Client: The target is nitrogen regulatory protein P-II from Acaryochloris: MAQMRTITAFIRPQQCDQVKLVLVQLGIIDITLSDVKGFGRQQGSLQQYRGSDAEIRLHRKLKVEVKVDEEMVAPVVEKITFAARTGQVGDGKIFVSPLQKVVQVRTGEERVELA

The starting minibinder is: SPEEEAREAAMRALAQIVIDYLESQGYKDVQFFFLVDESGENIYLYIFAKLPDDPNEELVLVLRVRNGEVAMLEATGPGAEEAQEAVREELESQ

The two are predicted to dock like this:
Amino acid sequence: MAQMRTITAFIRPQQCDQVKLVLVQLGIIDITLSDVKGFGRQQGSLQQYRGSDAEIRLHRKLKVEVKVDEEMVAPVVEKITFAARTGQVGDGKIFVSPLQKVVQVRTGEERVELA
Amino acid sequence: SPEEEAREAAMRALAQIVIDYLESQGYKDVQFFFLVDESGENIYLYIFAKLPDDPNEELVLVLRVRNGEVAMLEATGPGAEEAQEAVREELESQ
């Protein structure tokens, strides 16, 4: 069976247009976008705000989710990475996961992806 | 809003439990992101952590919190099976 993967990227909202552009250029049109909050425990930074919750801020991020064939994972991850990068702490994360089950809502038919 | 701030504080507390466990096991650079669905009933937490012995790979945990119940949706990366079990047990020991 064909192998599908879900690519989930957490990026700065300011980089949204660049990321969408590279995805469209790769022929990826089914793109899910969600607003999320990010928080990182960086080396040395958490100790500075243990005594004050006001110094800890959740940052707005954008979750970008696409589903691609396995052979497209590497080029898609590379393009998203370059489009989303600023070089600063807080640029975000990308992870790849198996697409475990697809259910067609109209019929109830199920498909389980083999890893 | 006061409701949003309370939810964020609760999510920080949940994430802190997981972060403290992961750091106790040697994971580093722990980060998380959370998403609340439109109903406000489901909270998705995405956790990333690095293990010093394998700096090119990350542990990824995805969990859903609904009505106090924690479901582990995904666990990948170094030590994922052990981390998944331990995180579930720690959260359920509330």

Consultant: All structures and binding effects here are computed predictions, not laboratory measurements.

Client: With that binder as the template, what does Glu58→Phe do?

Consultant: The modelled interaction gets much weaker. Glu58, on the binder's third strand, forms a salt bridge with the target's Lys93. Phenylalanine has no charge to offer that lysine, which may be why the mutant cannot be reliably placed on the target.

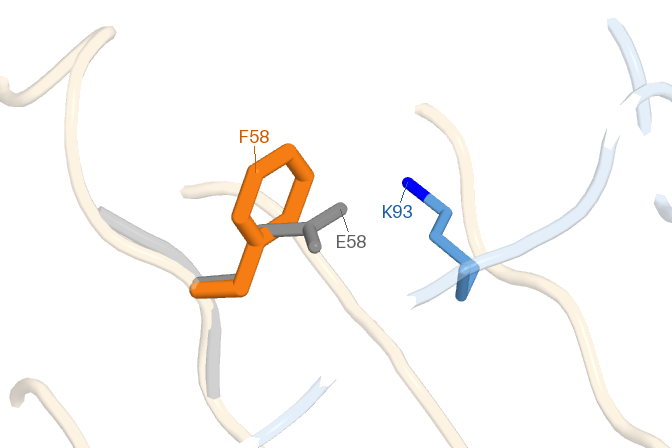
Glu58→Phe overlaid on the template's pose, with the old side chain gray, the new one orange and target Lys93 blue. In every panel, a dashed line is a polar contact in that particular model; only those that persist from model to model count as bonds in the text.

Client: And Phe32→Trp?

Consultant: This mutant is predicted to bind more weakly. Phe32, on the first strand, shares a backbone hydrogen bond with target Phe39 and also rests against it. With tryptophan the binding arrangement is uncertain; the larger ring may crowd the paired strands.

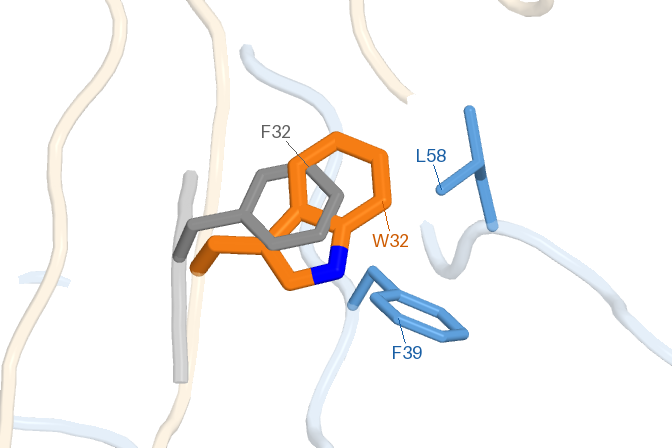
Phe32→Trp overlaid on the template's pose, beside target Phe39 and Leu58.

Client: What about Phe48→Tyr?

Consultant: Predicted binding weakens. From the second strand, Phe48 nestles against the target's Phe10, Lys93 and Phe95. The mutant has no dependable placement, but the added hydroxyl may be costly to bury in this largely nonpolar patch.

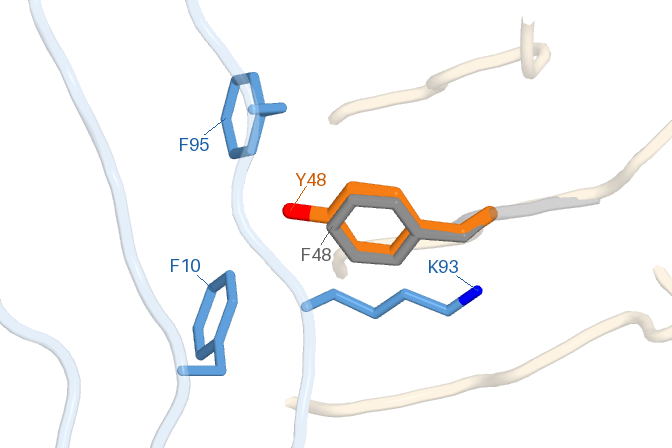
Phe48→Tyr overlaid on the template's pose, with target Phe10, Lys93 and Phe95.

Client: How does Tyr46→Val fare?

Consultant: It is expected to bind far more weakly. Tyr46, also on the second strand, touches target Phe10, Lys63 and Phe95 and hydrogen-bonds to the lysine. No convincing complex emerges with valine, which lacks the hydroxyl and is probably too short to cover these residues.

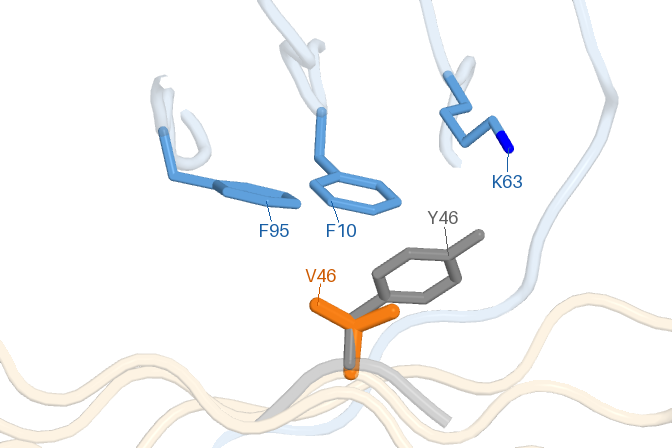
Tyr46→Val overlaid on the template's pose, with target Phe10, Lys63 and Phe95.

Client: What happens with Phe48→Arg?

Consultant: The computed interaction gets weaker, and the mutant's position on the target is uncertain. Arginine would replace the ring beside target Phe10 and Phe95 and bring positive charge near Lys93. Together with the tyrosine swap, this suggests a preference for a nonpolar side chain.

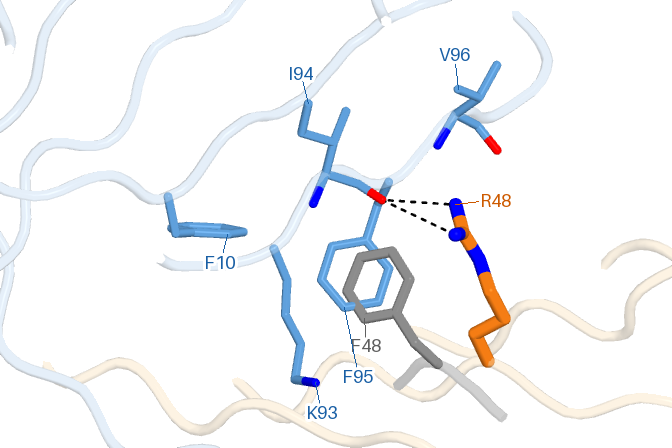
Phe48→Arg among target residues including Phe10, Lys93 and Phe95.

Client: And Val30→Asp?

Consultant: Weaker binding is predicted. Val30 sits in a binder loop, hydrogen-bonded backbone to backbone with target Arg41. Aspartate could in principle keep that bond, and the mutant has no reliable placement, so the contacts leave this unexplained.

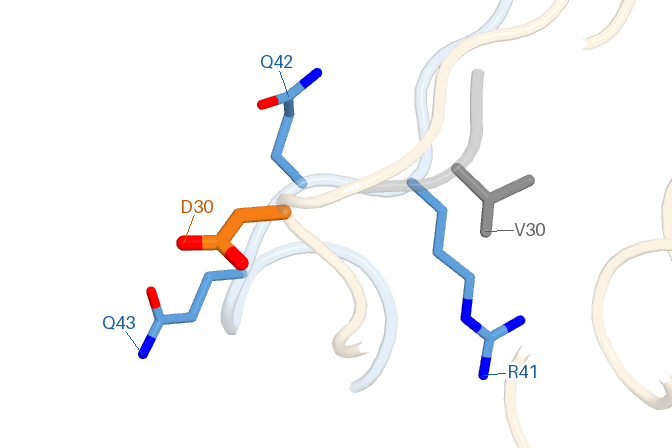
Val30→Asp overlaid on the template's pose, near target Arg41, Gln42 and Gln43.

Client: What does Phe34→Ala do?

Consultant: The modelled interaction gets much stronger, and this mutant becomes the template. Phe34, on the first strand, leans on target Lys37 and Leu58; alanine keeps only the backbone hydrogen bond to Lys37. On the binder's first helix, Met11 now meets target Lys37 and Phe39, and Arg12 also reaches Phe39. Meanwhile, binder Val30 loses its bond to target Arg41, and binder Leu35 leaves target Ser34. Removing the ring plausibly lets the helix settle onto the target.

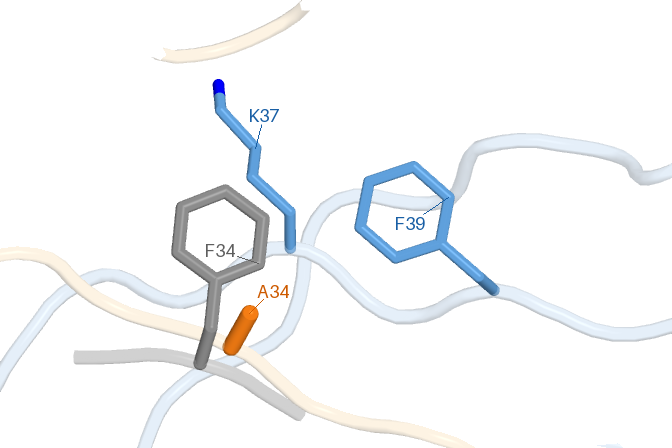
Phe34→Ala near target Lys37 and Phe39, with the old binder overlaid on the new pose.

Client: On that template, what about Tyr46→Gln?

Consultant: Predicted binding is far weaker, with no trustworthy arrangement of the pair. Glutamine could still hydrogen-bond to target Lys63, but offers no ring to Phe10 and Phe95. Since valine also fares badly, the aromatic surface probably matters.

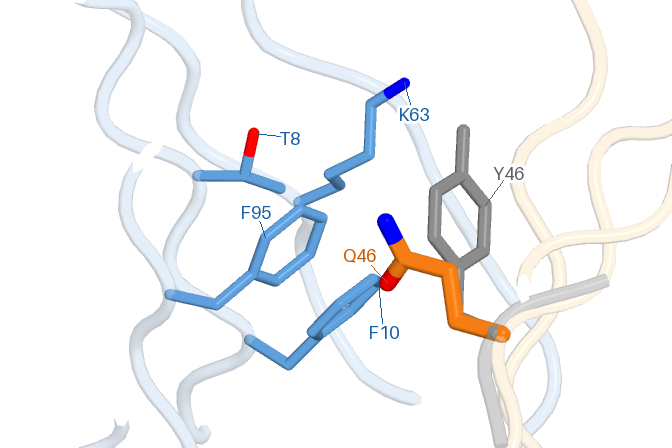
Tyr46→Gln overlaid on the template's pose, with target Thr8, Phe10, Lys63 and Phe95.

Client: And Met11→Tyr?

Consultant: The mutant is predicted to bind more weakly. Tyrosine touches target Lys37 and Phe39 just as methionine does, so the contacts give no clear reason. A flexible chain may fit there better than a rigid ring.

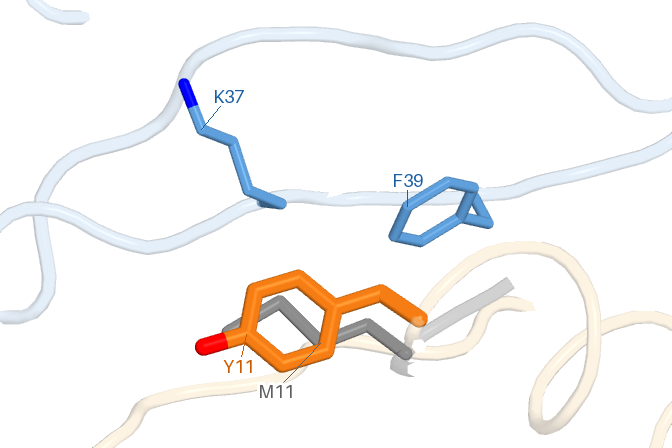
Met11→Tyr beside target Lys37 and Phe39.

Client: What comes of Asp20→Lys?

Consultant: The modelled interaction is about the same, so the template stays. Asp20, on the first helix, forms a salt bridge with target Arg41, which lysine only grazes. Binder Glu8 also loses touch with target Leu58. Neither contact appears to contribute much.

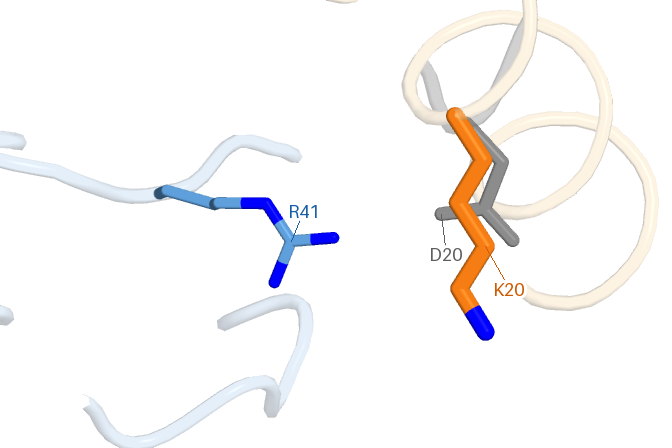
Asp20→Lys beside target Arg41.

Client: How about Phe33→Gln?

Consultant: The computed interaction weakens sharply. Phe33, on the first strand, lies against target Phe10, Gly38 and Lys61, whereas the mutant finds no well-defined position. Glycine leaves room for a broad ring, and polar glutamine probably fills that space poorly.

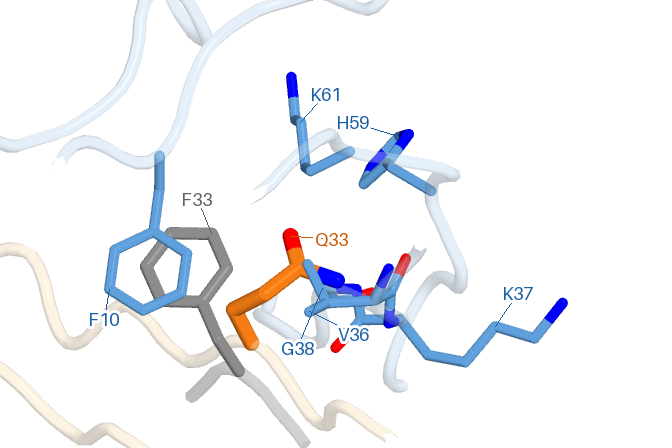
Phe33→Gln overlaid on the template's pose, with target residues including Phe10, Gly38 and Lys61.

Client: And Phe32→Val?

Consultant: This one is predicted to bind more tightly and becomes the template. Valine keeps the backbone hydrogen bond to target Phe39 but gives up the ring's contact with it, and binder Gln31 loses contact with target Lys93. Given the tryptophan result, less bulk seems to suit this spot, and valine's branched shape generally favors strands.

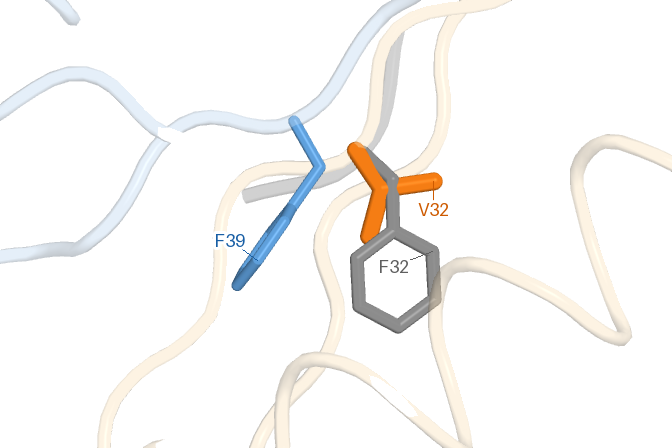
Phe32→Val beside target Phe39.

Client: What does Ala15→Arg do?

Consultant: It greatly weakens the modelled interaction. Ala15, on the first helix, sits directly against target Phe39. The mutant cannot be placed with confidence, likely because a long, charged chain has no room where a methyl group fits.

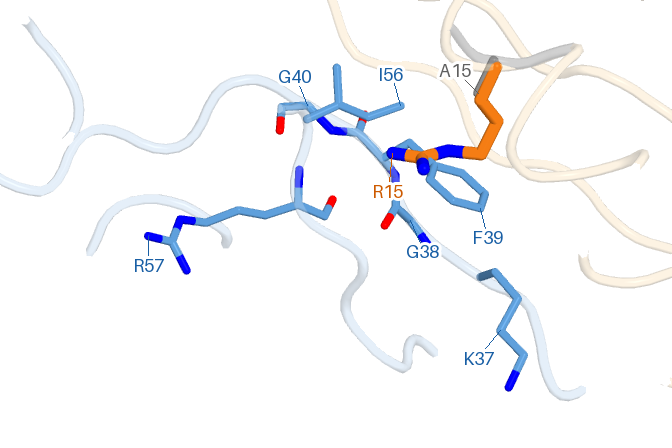
Ala15→Arg overlaid on the template's pose, with target residues including Lys37, Phe39 and Ile56.

Client: What about Phe33→Tyr?

Consultant: Predicted binding is essentially unchanged, and the template keeps phenylalanine. Both rings contact target Phe10, Gly38, Lys61 and Lys93. Set beside the glutamine swap, this suggests the ring is what counts, with a hydroxyl tolerated.

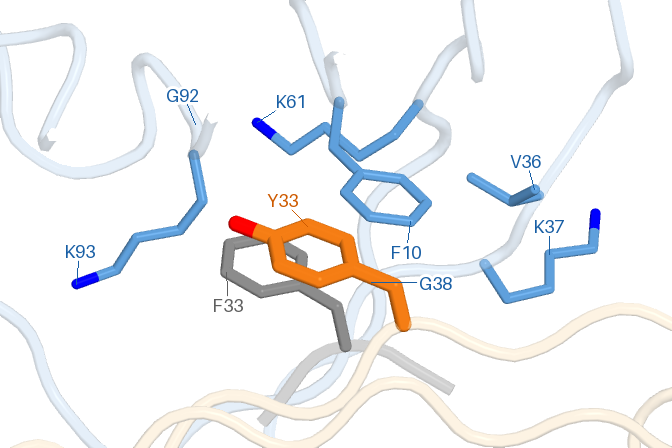
Phe33→Tyr among target residues including Phe10, Gly38, Lys61 and Lys93.

Client: And Thr76→Gln?

Consultant: The modelled interaction gets stronger, so the swap joins the template. Thr76, on the fourth strand, has no consistent contact with the target, while glutamine hydrogen-bonds to the backbone of target Val96. Its extra reach probably explains the gain.

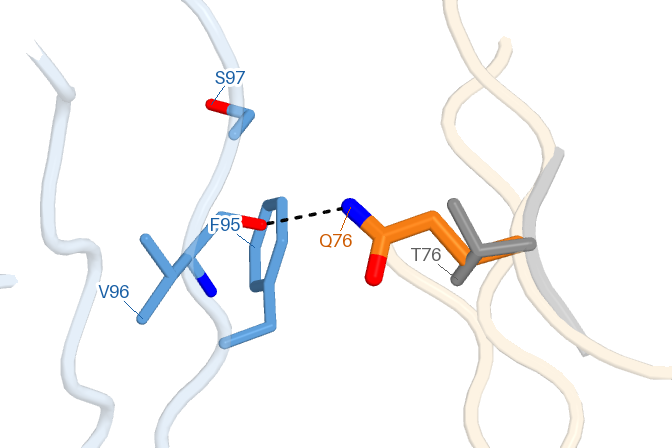
Thr76→Gln beside target Phe95, Val96 and Ser97.

Client: How does Asp20→Trp fare?

Consultant: Expected binding stays about level, and the template is kept. The salt bridge to target Arg41 disappears and tryptophan finds no lasting contact, again suggesting that this bridge is dispensable.

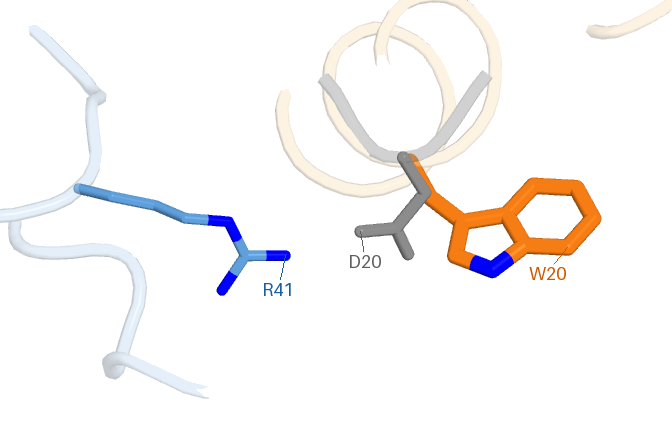
Asp20→Trp near target Arg41.

Client: What about Val32→Ile?

Consultant: There is no real change in predicted binding, so valine stays. Both make the backbone hydrogen bond to target Phe39, and both are branched strand formers, which may make them interchangeable here.

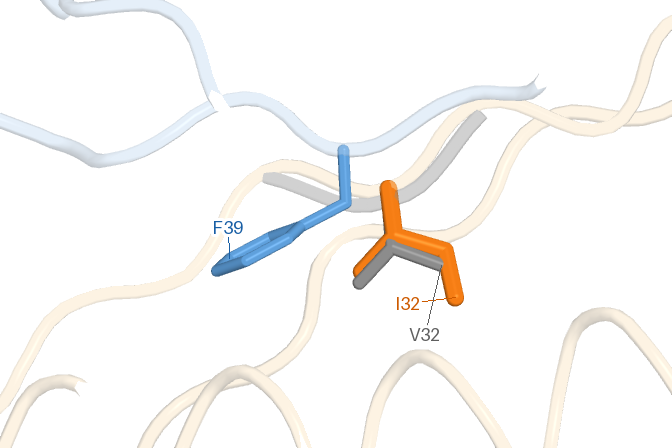
Val32→Ile beside target Phe39.

Client: And Asp20→Asn?

Consultant: The computed interaction holds steady, and the swap is not carried forward. A hydrogen bond to target Arg41 replaces the salt bridge, and binder Ile19 gains contact with that arginine. Negative charge seems unnecessary at this position.

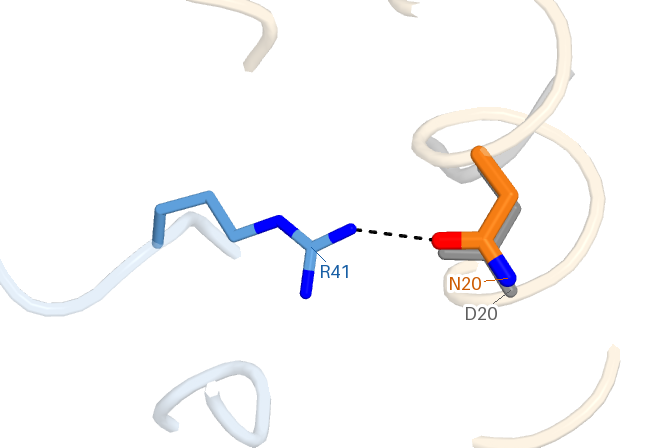
Asp20→Asn beside target Arg41.

Client: What does Glu74→Phe do?

Consultant: The mutant is predicted to bind about as tightly as the template, which stays. Glu74, on the fourth strand, touches target Ser97; phenylalanine also reaches Phe95 and Pro98. However, binder Gln76 loses its hydrogen bond to target Val96, so gain and loss may cancel.

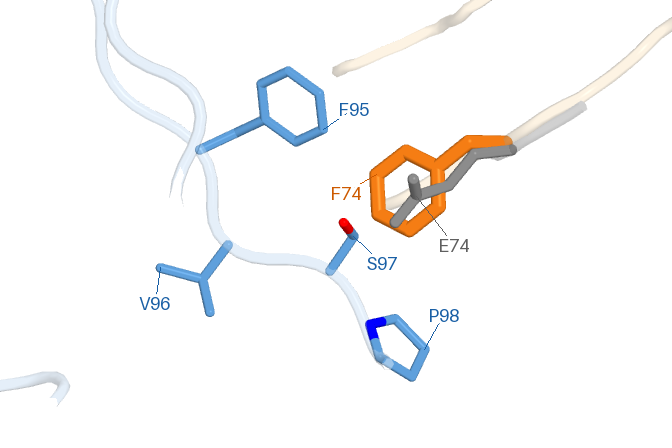
Glu74→Phe with target Phe95, Val96, Ser97 and Pro98.

Client: Which design is best overall?

Consultant: The one carrying Phe32→Val + Phe34→Ala + Thr76→Gln, which has a confidently modelled interface and is predicted to bind far more tightly than the start: SPEEEAREAAMRALAQIVIDYLESQGYKDVQVFALVDESGENIYLYIFAKLPDDPNEELVLVLRVRNGEVAMLEAQGPGAEEAQEAVREELESQ

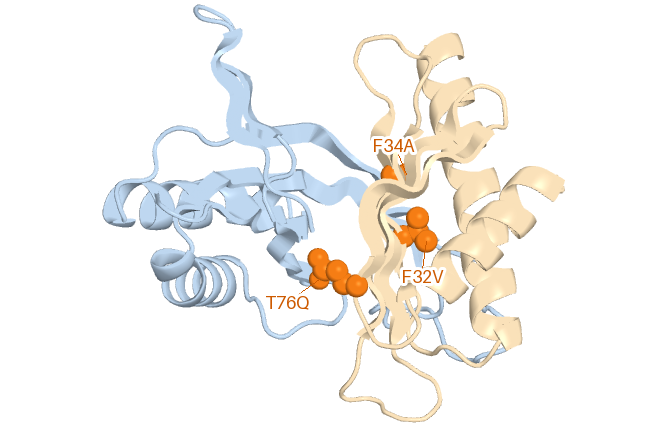
The whole final complex, with the target pale blue, the binder pale orange and the side chains of Val32, Ala34 and Gln76 as orange spheres.

Client: So what does this target want from a binder?

Consultant: The predictions favor a strand that pairs with the backbone of target Lys37 and Phe39 through compact residues: alanine at binder position 34, and valine or isoleucine at 32. Alongside it, the binder's helix covers target Phe39, preferably with flexible Met11 and small Ala15.

They also favor aromatic rings around the target's Phe10 and Phe95 patch: phenylalanine or tyrosine at binder position 33, tyrosine at 46 and phenylalanine at 48. Among polar contacts, they favor binder Glu58 facing target Lys93 and binder Gln76 reaching the backbone of target Val96. Position 20 tolerates varied chemistry, and 74 accepts a ring without benefit.

The binder changes to avoid are large rings at 11, 32 or 34, arginine at 15, aspartate at 30, losing the ring at 33 or 46, adding polarity at 48, and trading the charge at 58 for a nonpolar ring.